User: The target is a DUF6678 family protein from Sphingomonadaceae, possibly just one domain of it.

Target sequence: MVDLNNELEKARRAVRRDYAGSLMSSTKWRETLTILGAMEPTIRRVAVKFVDANAPQQMQLPWLSTPHDFADSLEVGPFPLLSIEWMEIPSLVRFPRPNNVPAEDYIQDVTAIRAALERLGKKLPLENTPTGLKIMGHIAAYNQPTDN

The starting design, a 70-residue minibinder: MSEEKKEKIAELKKEVEKKKKKYFEIFGSKNVVERFDKIYKEADEDLEEALKDFIYLDETLEERAEKLKQ

Structure prediction before any mutation:
């Protein structure tokens, strides 16, 4: 069964259809995930917006897998690297606990993470946001009017 | 199908159920459970491929579990 090849082809079609260009190659994503996976303290949560999704997916940090163009994850399983519209590493992660115990706050040092990524010596499409550090995979083709 | 192959399939299925319970307790992920369930079914269809998938998943999840202990 080759469901992964079908997922890659679906992602390619979505990118061609909906985005003006790619900012990250598979090589850049692989180098990025390698650095993130080696960070100390451990990066415990990210948000990943997939090209076909309406909302970002909260997940533990994905890891590199086979085939070469894929990452794997606990929450959604394997996915093509091409399908990452963006990934955000939040500076604050809140882990709820049962029985009215207050949530656990976990700080992810996005300044240190950005510095580690910049040591690759490549221009990565990094964006500081009010909530963390965002890595952009693709550029949207059009701006849609938003009067809300 | 040989009796030896039938025994290997049964042994793999037993290990799949054991690890499925282990990793669900650690991670709580429905995706992880589904992957082990797919391997369970695959054992009847292609034992060699099911073994490869089991080894990958078990080693990967053990590594992830070790990182959580930090």
């Amino acid at each position: 069964m080759v469901d992964l090849n079908n997922e890659l082809e679906k992602a390619r079609r979505a990118v061609r259809r909906d985005y003006a260009g790619s900012l990250m190659s598979s090589t850049k994503w692989r180098e990025t995930l390698t650095i993130l996976g080696a960070m100390e303290p451990t990066i415990r949560r990210v948000a990943v917006k997939f090209v076909d999704a309406n909302a970002p997916q909260q997940m533990q940090l994905p890891w590199l897998s086979t085939p070469h163009d894929f990452a794997d994850s606990l929450e959604v399983g394997p996915f093509p690297l091409l399908s990452i519209e963006w990934m955000e590493i939040p500076s604050l992660v809140r882990f709820p606990r049962p029985n009215n115990v207050p949530a656990e706050d976990y700080i992810q040092d996005v300044t240190a993470i950005r510095a580690a990524l910049e040591r690759l010596g490549k221009k990565l499409p990094l964006e500081n946001t009010p909530t963390g550090l965002k890595i952009m995979g693709h550029i949207a083709a059009y701006n849609q009017p938003t009067d809300n | 199908m040989s009796e030896e192959k039938k025994e290997k399939i049964a042994e793999l299925k037993k290990e799949v159920e054991k690890k499925k319970k282990k990793y669900f307790e650690i991670f709580g992920s429905k995706n992880v459970v589904e992957r082990f369930d797919k391997i369970y079914k695959e054992a009847d269809e292609d034992l060699e491929e099911a073994l490869k998938d089991f080894i990958y998943l078990d080693e990967t999840l053990e590594e992830r579990a070790e990182k959580l202990k930090q």

How does it sit?

Advisor: It lies mainly against target loops. The binder's Phe27, at the end of helix 1, rests on target Leu74, whose backbone hydrogen-bonds to Ser29 in the binder's next loop. From helix 2, Asn31 lies along target Leu74, Glu75 and Val76, and Arg35 forms a salt bridge with target Asp72.

From helix 3, Tyr56 hydrogen-bonds to target Trp63 and Asp72, while Thr60 and Arg64 lean on that tryptophan. Arg64 and Lys67 hydrogen-bond to the target backbone at Leu61 and Gly37, respectively. However plausible, all the structures and binding effects here are computed, not measured.

User: With serine in place of Leu68, would the binder hold the target more firmly?

Advisor: No, about as firmly as before, by prediction. Leu68, on helix 3, only grazes target Gln60, and serine makes no lasting contact. The modelled pose changes, but to no advantage, so the starting design stays.

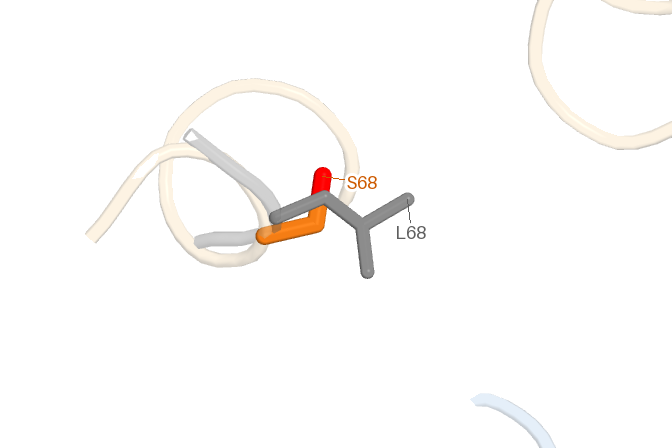
Serine in place of Leu68, with the old binder overlaid on the new pose and no target residue close enough to draw; close-ups show old side chains gray, new ones orange and target residues blue. The close-ups each come from a single predicted structure, whose polar contacts are dashed; some don't hold up in repeat predictions, and the text doesn't count them.

User: Is a candidate with lysine in place of Glu63 and glutamine in place of Arg64 harmful or helpful?

Advisor: Helpful, the predictions suggest, and it becomes the best design so far. Both swaps are on helix 3. Binder position 63 has no regular contact either way. Gln64 gives up arginine's hydrogen bond to target Leu61 but stays against Trp63, so that bond seems dispensable. The contacts don't explain the gain, and neither swap can take the credit alone.

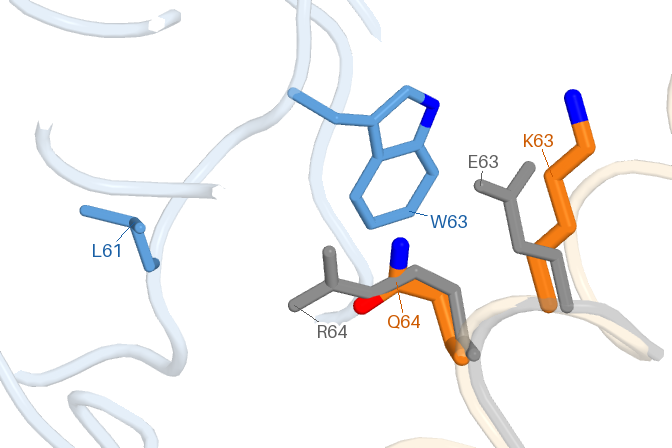
Glutamine in place of Arg64 and lysine in place of Glu63, with target Leu61 and Trp63.

User: Asparagine in place of Gln70 would impair recognition of the target. True?

Advisor: Not true; predicted recognition stays steady. Either amide at the binder's tail just brushes target Thr42, so its length seems to matter little. Gln70 stays.

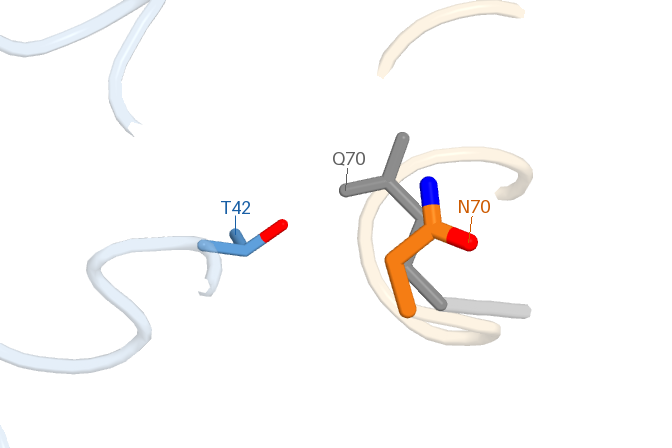
Asparagine in place of Gln70, with target Thr42.

User: Is binding impaired by leucine in place of Arg35 plus methionine in place of Gln64?

Advisor: Yes, severely, in the prediction, and the candidate has no reliable placement on the target. Leucine cannot replace arginine's salt bridge to target Asp72, a plausible cause, though methionine also alters the contact with target Trp63.

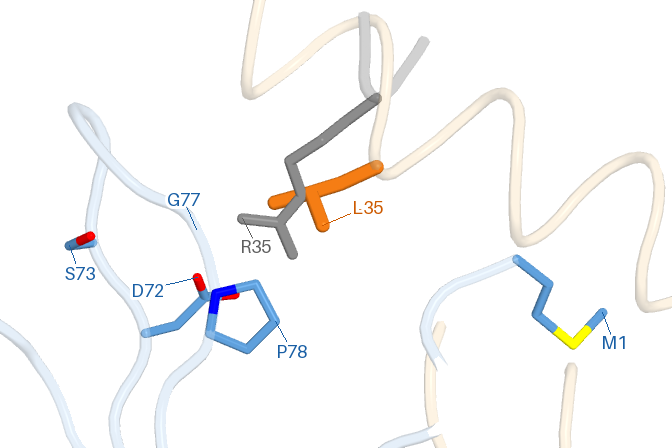
Leucine in place of Arg35, with target Asp72, Ser73 and Pro78.

User: Would you class methionine in place of Phe27 as affinity-enhancing, affinity-reducing or neutral?

Advisor: Strongly affinity-reducing, as computed, with no trustworthy pose. Methionine is hydrophobic too, but flexible, so target Leu74 may need the broad, rigid face of phenylalanine's ring.

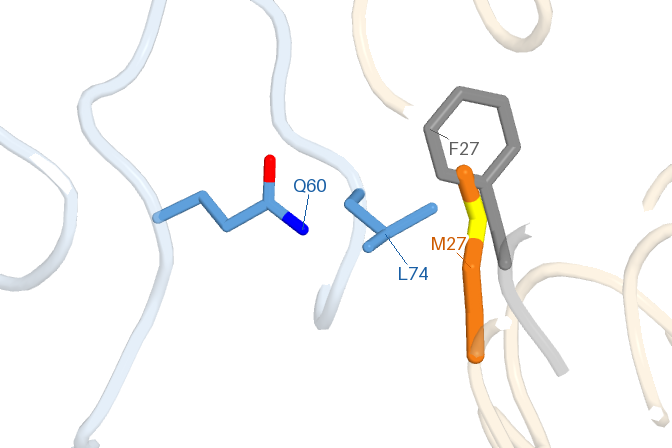
Methionine in place of Phe27, with target Gln60 and Leu74.

User: Would histidine in place of Asn31 and tyrosine in place of Arg35 give a firmer hold?

Advisor: No, a far weaker predicted hold, and the placement becomes uncertain. In the best design so far, Asn31 hydrogen-bonds to the backbone of target Leu74 and lies against Glu75 and Val76. A ring may fit poorly there, and tyrosine has no positive charge for target Asp72. Either could be responsible.

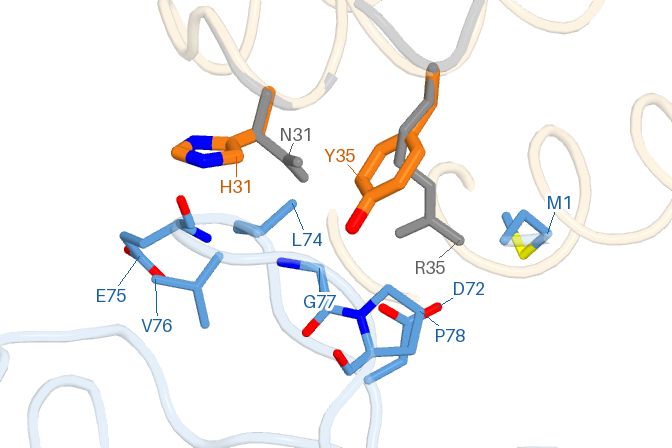
Histidine in place of Asn31 and tyrosine in place of Arg35, overlaid on the earlier pose, with target Asp72, Leu74, Glu75 and Val76.

User: Does phenylalanine in place of Val32 harm or help?

Advisor: It is predicted to do great harm, leaving no dependable pose. Val32, on helix 2, only skims target Leu74. A bulky ring might crowd that spot or disturb the binder's own packing; a light contact need not mean spare room.

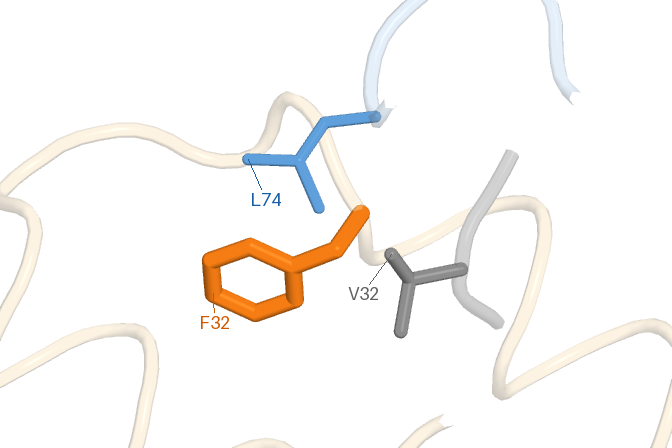
Phenylalanine in place of Val32, with target Leu74.

User: True or false: tyrosine in place of Phe27, with phenylalanine in place of Tyr56, would impair recognition.

Advisor: True, predicted recognition suffers badly, and no convincing pose emerges. One swap adds a polar hydroxyl beside the greasy target Leu74. The other removes the hydroxyl that hydrogen-bonds to target Trp63 and Asp72. Both rings survive, which points to the hydroxyls without telling us which matters.

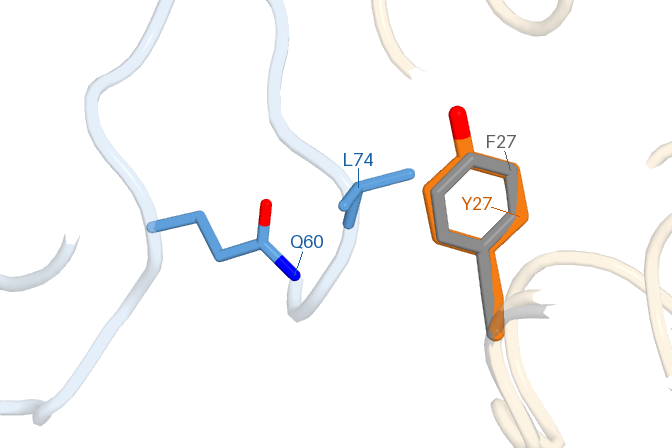
Tyrosine in place of Phe27, overlaid on the earlier pose, with target Gln60 and Leu74.

User: Do leucine in place of Phe27 and aspartate in place of Arg35 impair binding?

Advisor: Yes, modelled binding falls sharply, with no settled position on the target. Leucine offers target Leu74 less surface than the ring, and aspartate sets a negative charge near target Asp72, where repulsion is likely. Their effects can't be separated.

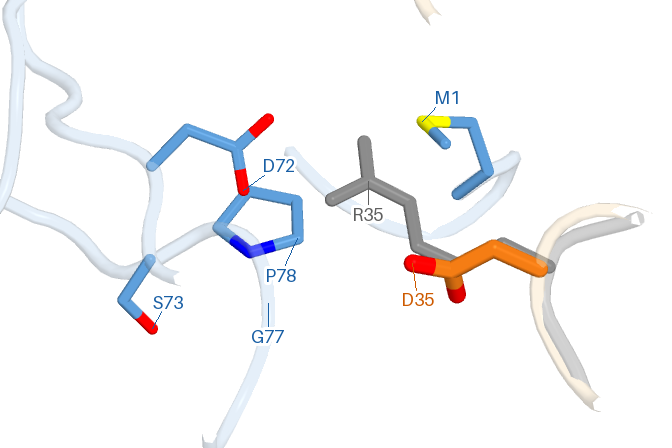
Aspartate in place of Arg35, overlaid on the earlier pose, with target Asp72, Ser73 and Pro78.

User: How would you classify lysine in place of Arg35 together with glutamate in place of Lys41?

Advisor: Heavily affinity-reducing, by prediction, and the pose is unreliable. Lysine keeps the charge but lacks arginine's reach and forked tip, which may matter for pairing with target Asp72. Lys41, also on helix 2, has no lasting target contact, but reversing its charge could still contribute.

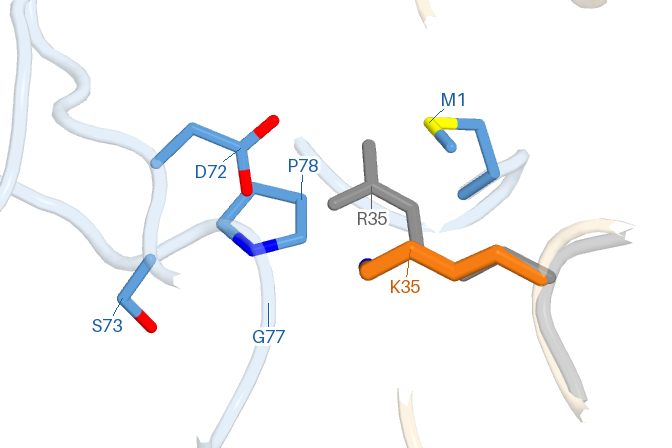
Lysine in place of Arg35, overlaid on the earlier pose, with target Asp72, Ser73 and Pro78.

User: Would the binder grip more firmly with histidine in place of Gln64 and glutamate in place of Lys67?

Advisor: No, its expected grip is much weaker, with no credible pose. Gln64 lies against target Trp63, where a stiff ring may fit less well. Lys67 only brushes target Gly37 and Thr42 in the best design so far, but glutamate would change the local charge. The cause stays unresolved.

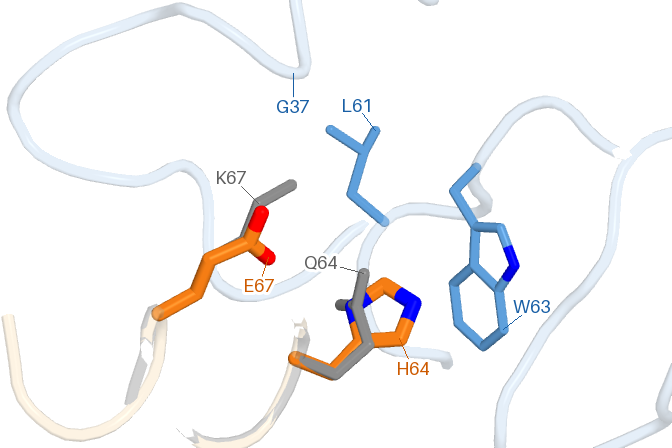
Histidine in place of Gln64 and glutamate in place of Lys67, overlaid on the earlier pose, with target Gly37, Leu61 and Trp63.

User: Is alanine in place of Thr60 harmful or helpful?

Advisor: Very helpful, as modelled, and this is now the best design so far. Both residues sit against target Trp63, so the contacts alone don't explain it. Alanine's small methyl group may let the ring nestle closer without burying a hydroxyl, and alanine also suits a helix better than branched threonine.

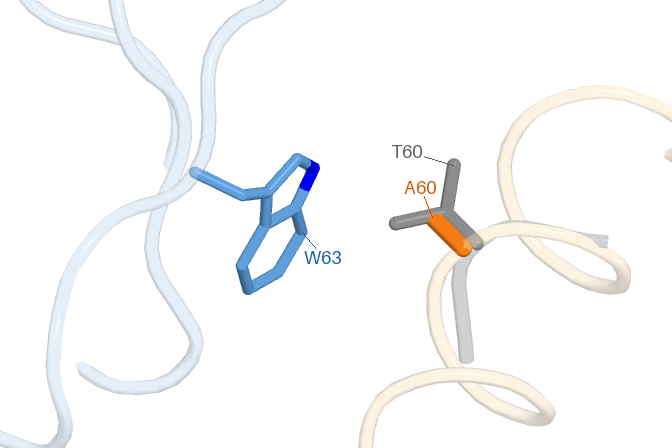
Alanine in place of Thr60, with target Trp63.

User: Suppose I say glutamine in place of Lys38 would impair recognition. Is that true?

Advisor: Not true; computed recognition holds level. On helix 2, lysine grazes target Met1 and glutamine settles against it more fully. That extra contact with the chain's end apparently adds little, so Lys38 stays.

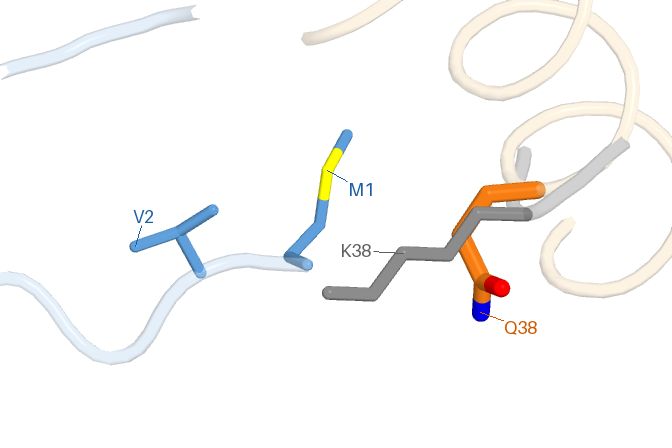
Glutamine in place of Lys38, with target Met1 and Val2.

User: Is binding impaired by phenylalanine in place of Asn31 and glutamine in place of Tyr56?

Advisor: Yes, predicted binding is greatly impaired. Phe31 lies against target Val76 and Gly77 but loses asparagine's hydrogen bond to the Leu74 backbone. Gln56 just brushes target Thr66, giving up tyrosine's bonds to Trp63 and Asp72 and its contact with Ser65. The binder's Leu61 newly meets target Trp63, but the added nonpolar contact seems not to cover those losses.

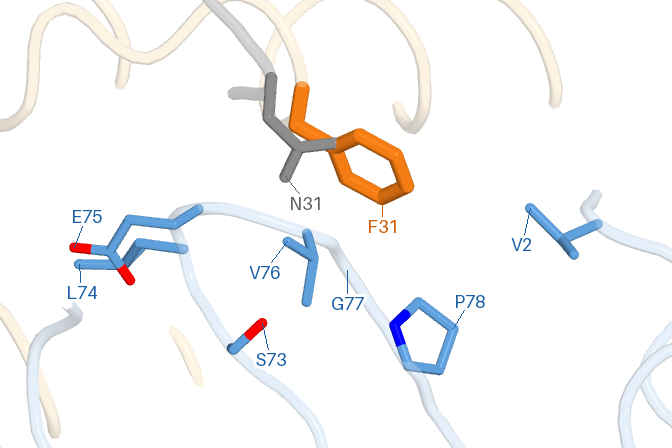
Phenylalanine in place of Asn31, with target Leu74, Glu75, Val76 and Gly77.

User: Is phenylalanine in place of Glu42 affinity-enhancing, affinity-reducing or neutral?

Advisor: Neutral, in the prediction. Neither residue at this helix 2 position engages the target consistently, so the ring presumably has nothing to grip. Glu42 is kept.

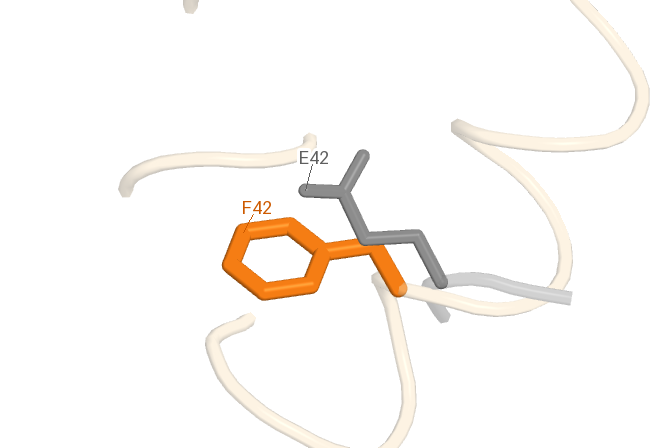
Phenylalanine in place of Glu42, with no target residue near enough to draw.

User: Would tryptophan in place of Glu49 and tyrosine in place of Gln64 tighten the hold?

Advisor: No, the predicted hold is far looser, and the placement is doubtful. Glu49, on helix 3, has no regular target contact, while Gln64 adjoins target Trp63. Tyrosine may be too bulky there, though the new tryptophan could also be at fault.

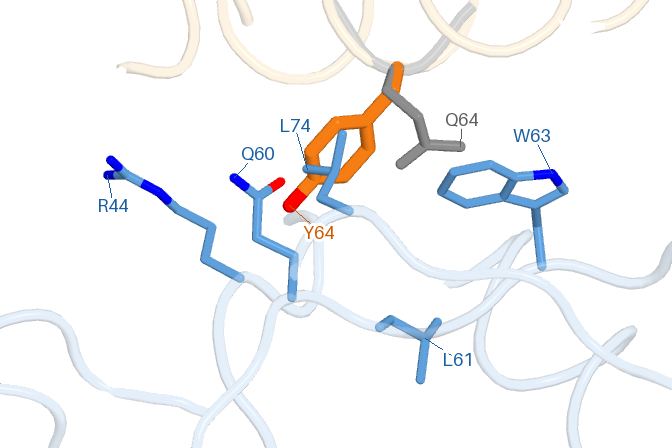
Tyrosine in place of Gln64, overlaid on the earlier pose, with target Arg44, Leu61 and Trp63.

User: Is glutamate in place of Lys18 a harm or a help?

Advisor: Neither, the predictions indicate. This helix 1 position stays clear of the target with either residue, probably why reversing its charge changes so little. Lys18 remains.

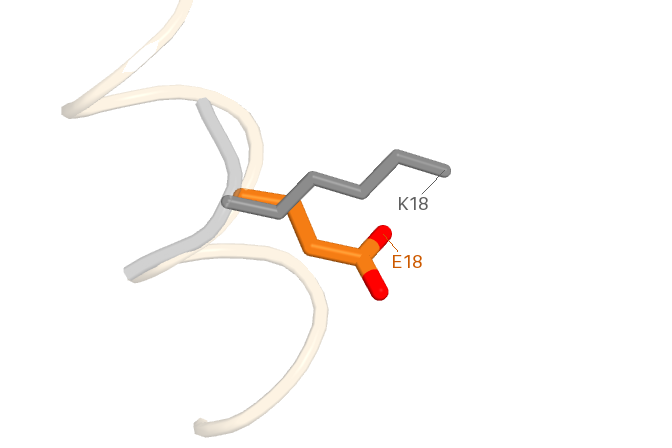
Glutamate in place of Lys18, with no target residue near enough to draw.

User: Histidine in place of Tyr56 would impair recognition. True?

Advisor: True, predicted recognition is badly impaired. Histidine keeps none of tyrosine's contacts with target Trp63, Asp72 and Ser65, and the binder's Asn31 shifts its hydrogen bond from the backbone of target Leu74 to that of Gly77. Though aromatic and polar, histidine is probably too short to do the work of tyrosine's hydroxyl.

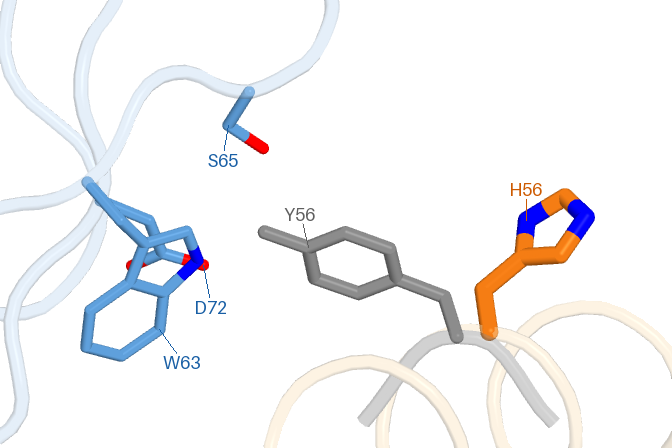
Histidine in place of Tyr56, with target Trp63, Ser65 and Asp72.

User: Is binding impaired by valine in place of Ser29?

Advisor: Not at all; predicted binding is enhanced, making this the best design so far. The loop residue trades serine's hydrogen bond to the backbone of target Leu74 for contact with Glu75. Valine may cover the nonpolar stem of that glutamate, while the binder's Asn31 still bonds to Leu74.

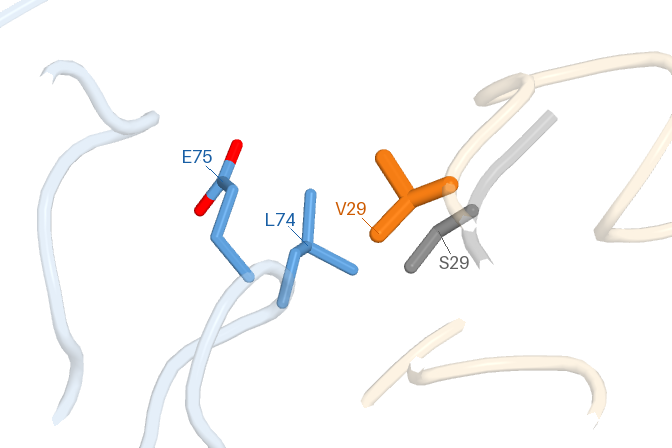
Valine in place of Ser29, with target Leu74 and Glu75.

User: Which design is best overall?

Advisor: That candidate, which carries Val29, Ala60, Lys63 and Gln64. It is predicted to bind far better than the start, with a confidently modelled interface.

Its sequence: MSEEKKEKIAELKKEVEKKKKKYFEIFGVKNVVERFDKIYKEADEDLEEALKDFIYLDEALEKQAEKLKQ

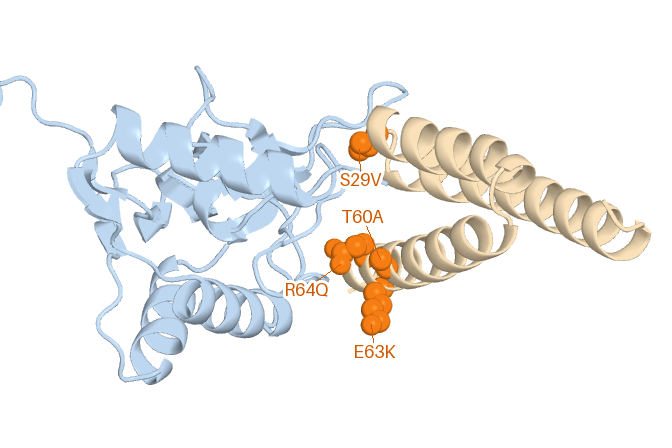
The final complex, with the target pale blue, the binder pale orange and side chains that differ from the start as orange spheres.

User: What does this target want from a binder?

Advisor: The predictions favor a binder that covers target Leu74 and Trp63 and supplies polar partners for Asp72. Along the Leu74 loop, that means phenylalanine's ring at binder position 27, nonpolar valine at 29 against Glu75, and asparagine at 31 bonding to the backbone. Arg35 pairs with Asp72, and Tyr56 links Asp72 to Trp63. Against Trp63 they favor small alanine at 60 and glutamine at 64, the latter introduced alongside Lys63. Lys67 completes the interface, hydrogen-bonding to the backbone of target Gly37 and engaging Thr42.

They disfavor methionine at binder position 27, a bulky ring at 32 and histidine at 56. Replacing Asn31, Arg35 or Lys67, or putting methionine or a ring at 64, also looks risky, although that evidence comes only from paired swaps. The swaps at peripheral positions 18, 38, 42, 68 and 70 make little predicted difference.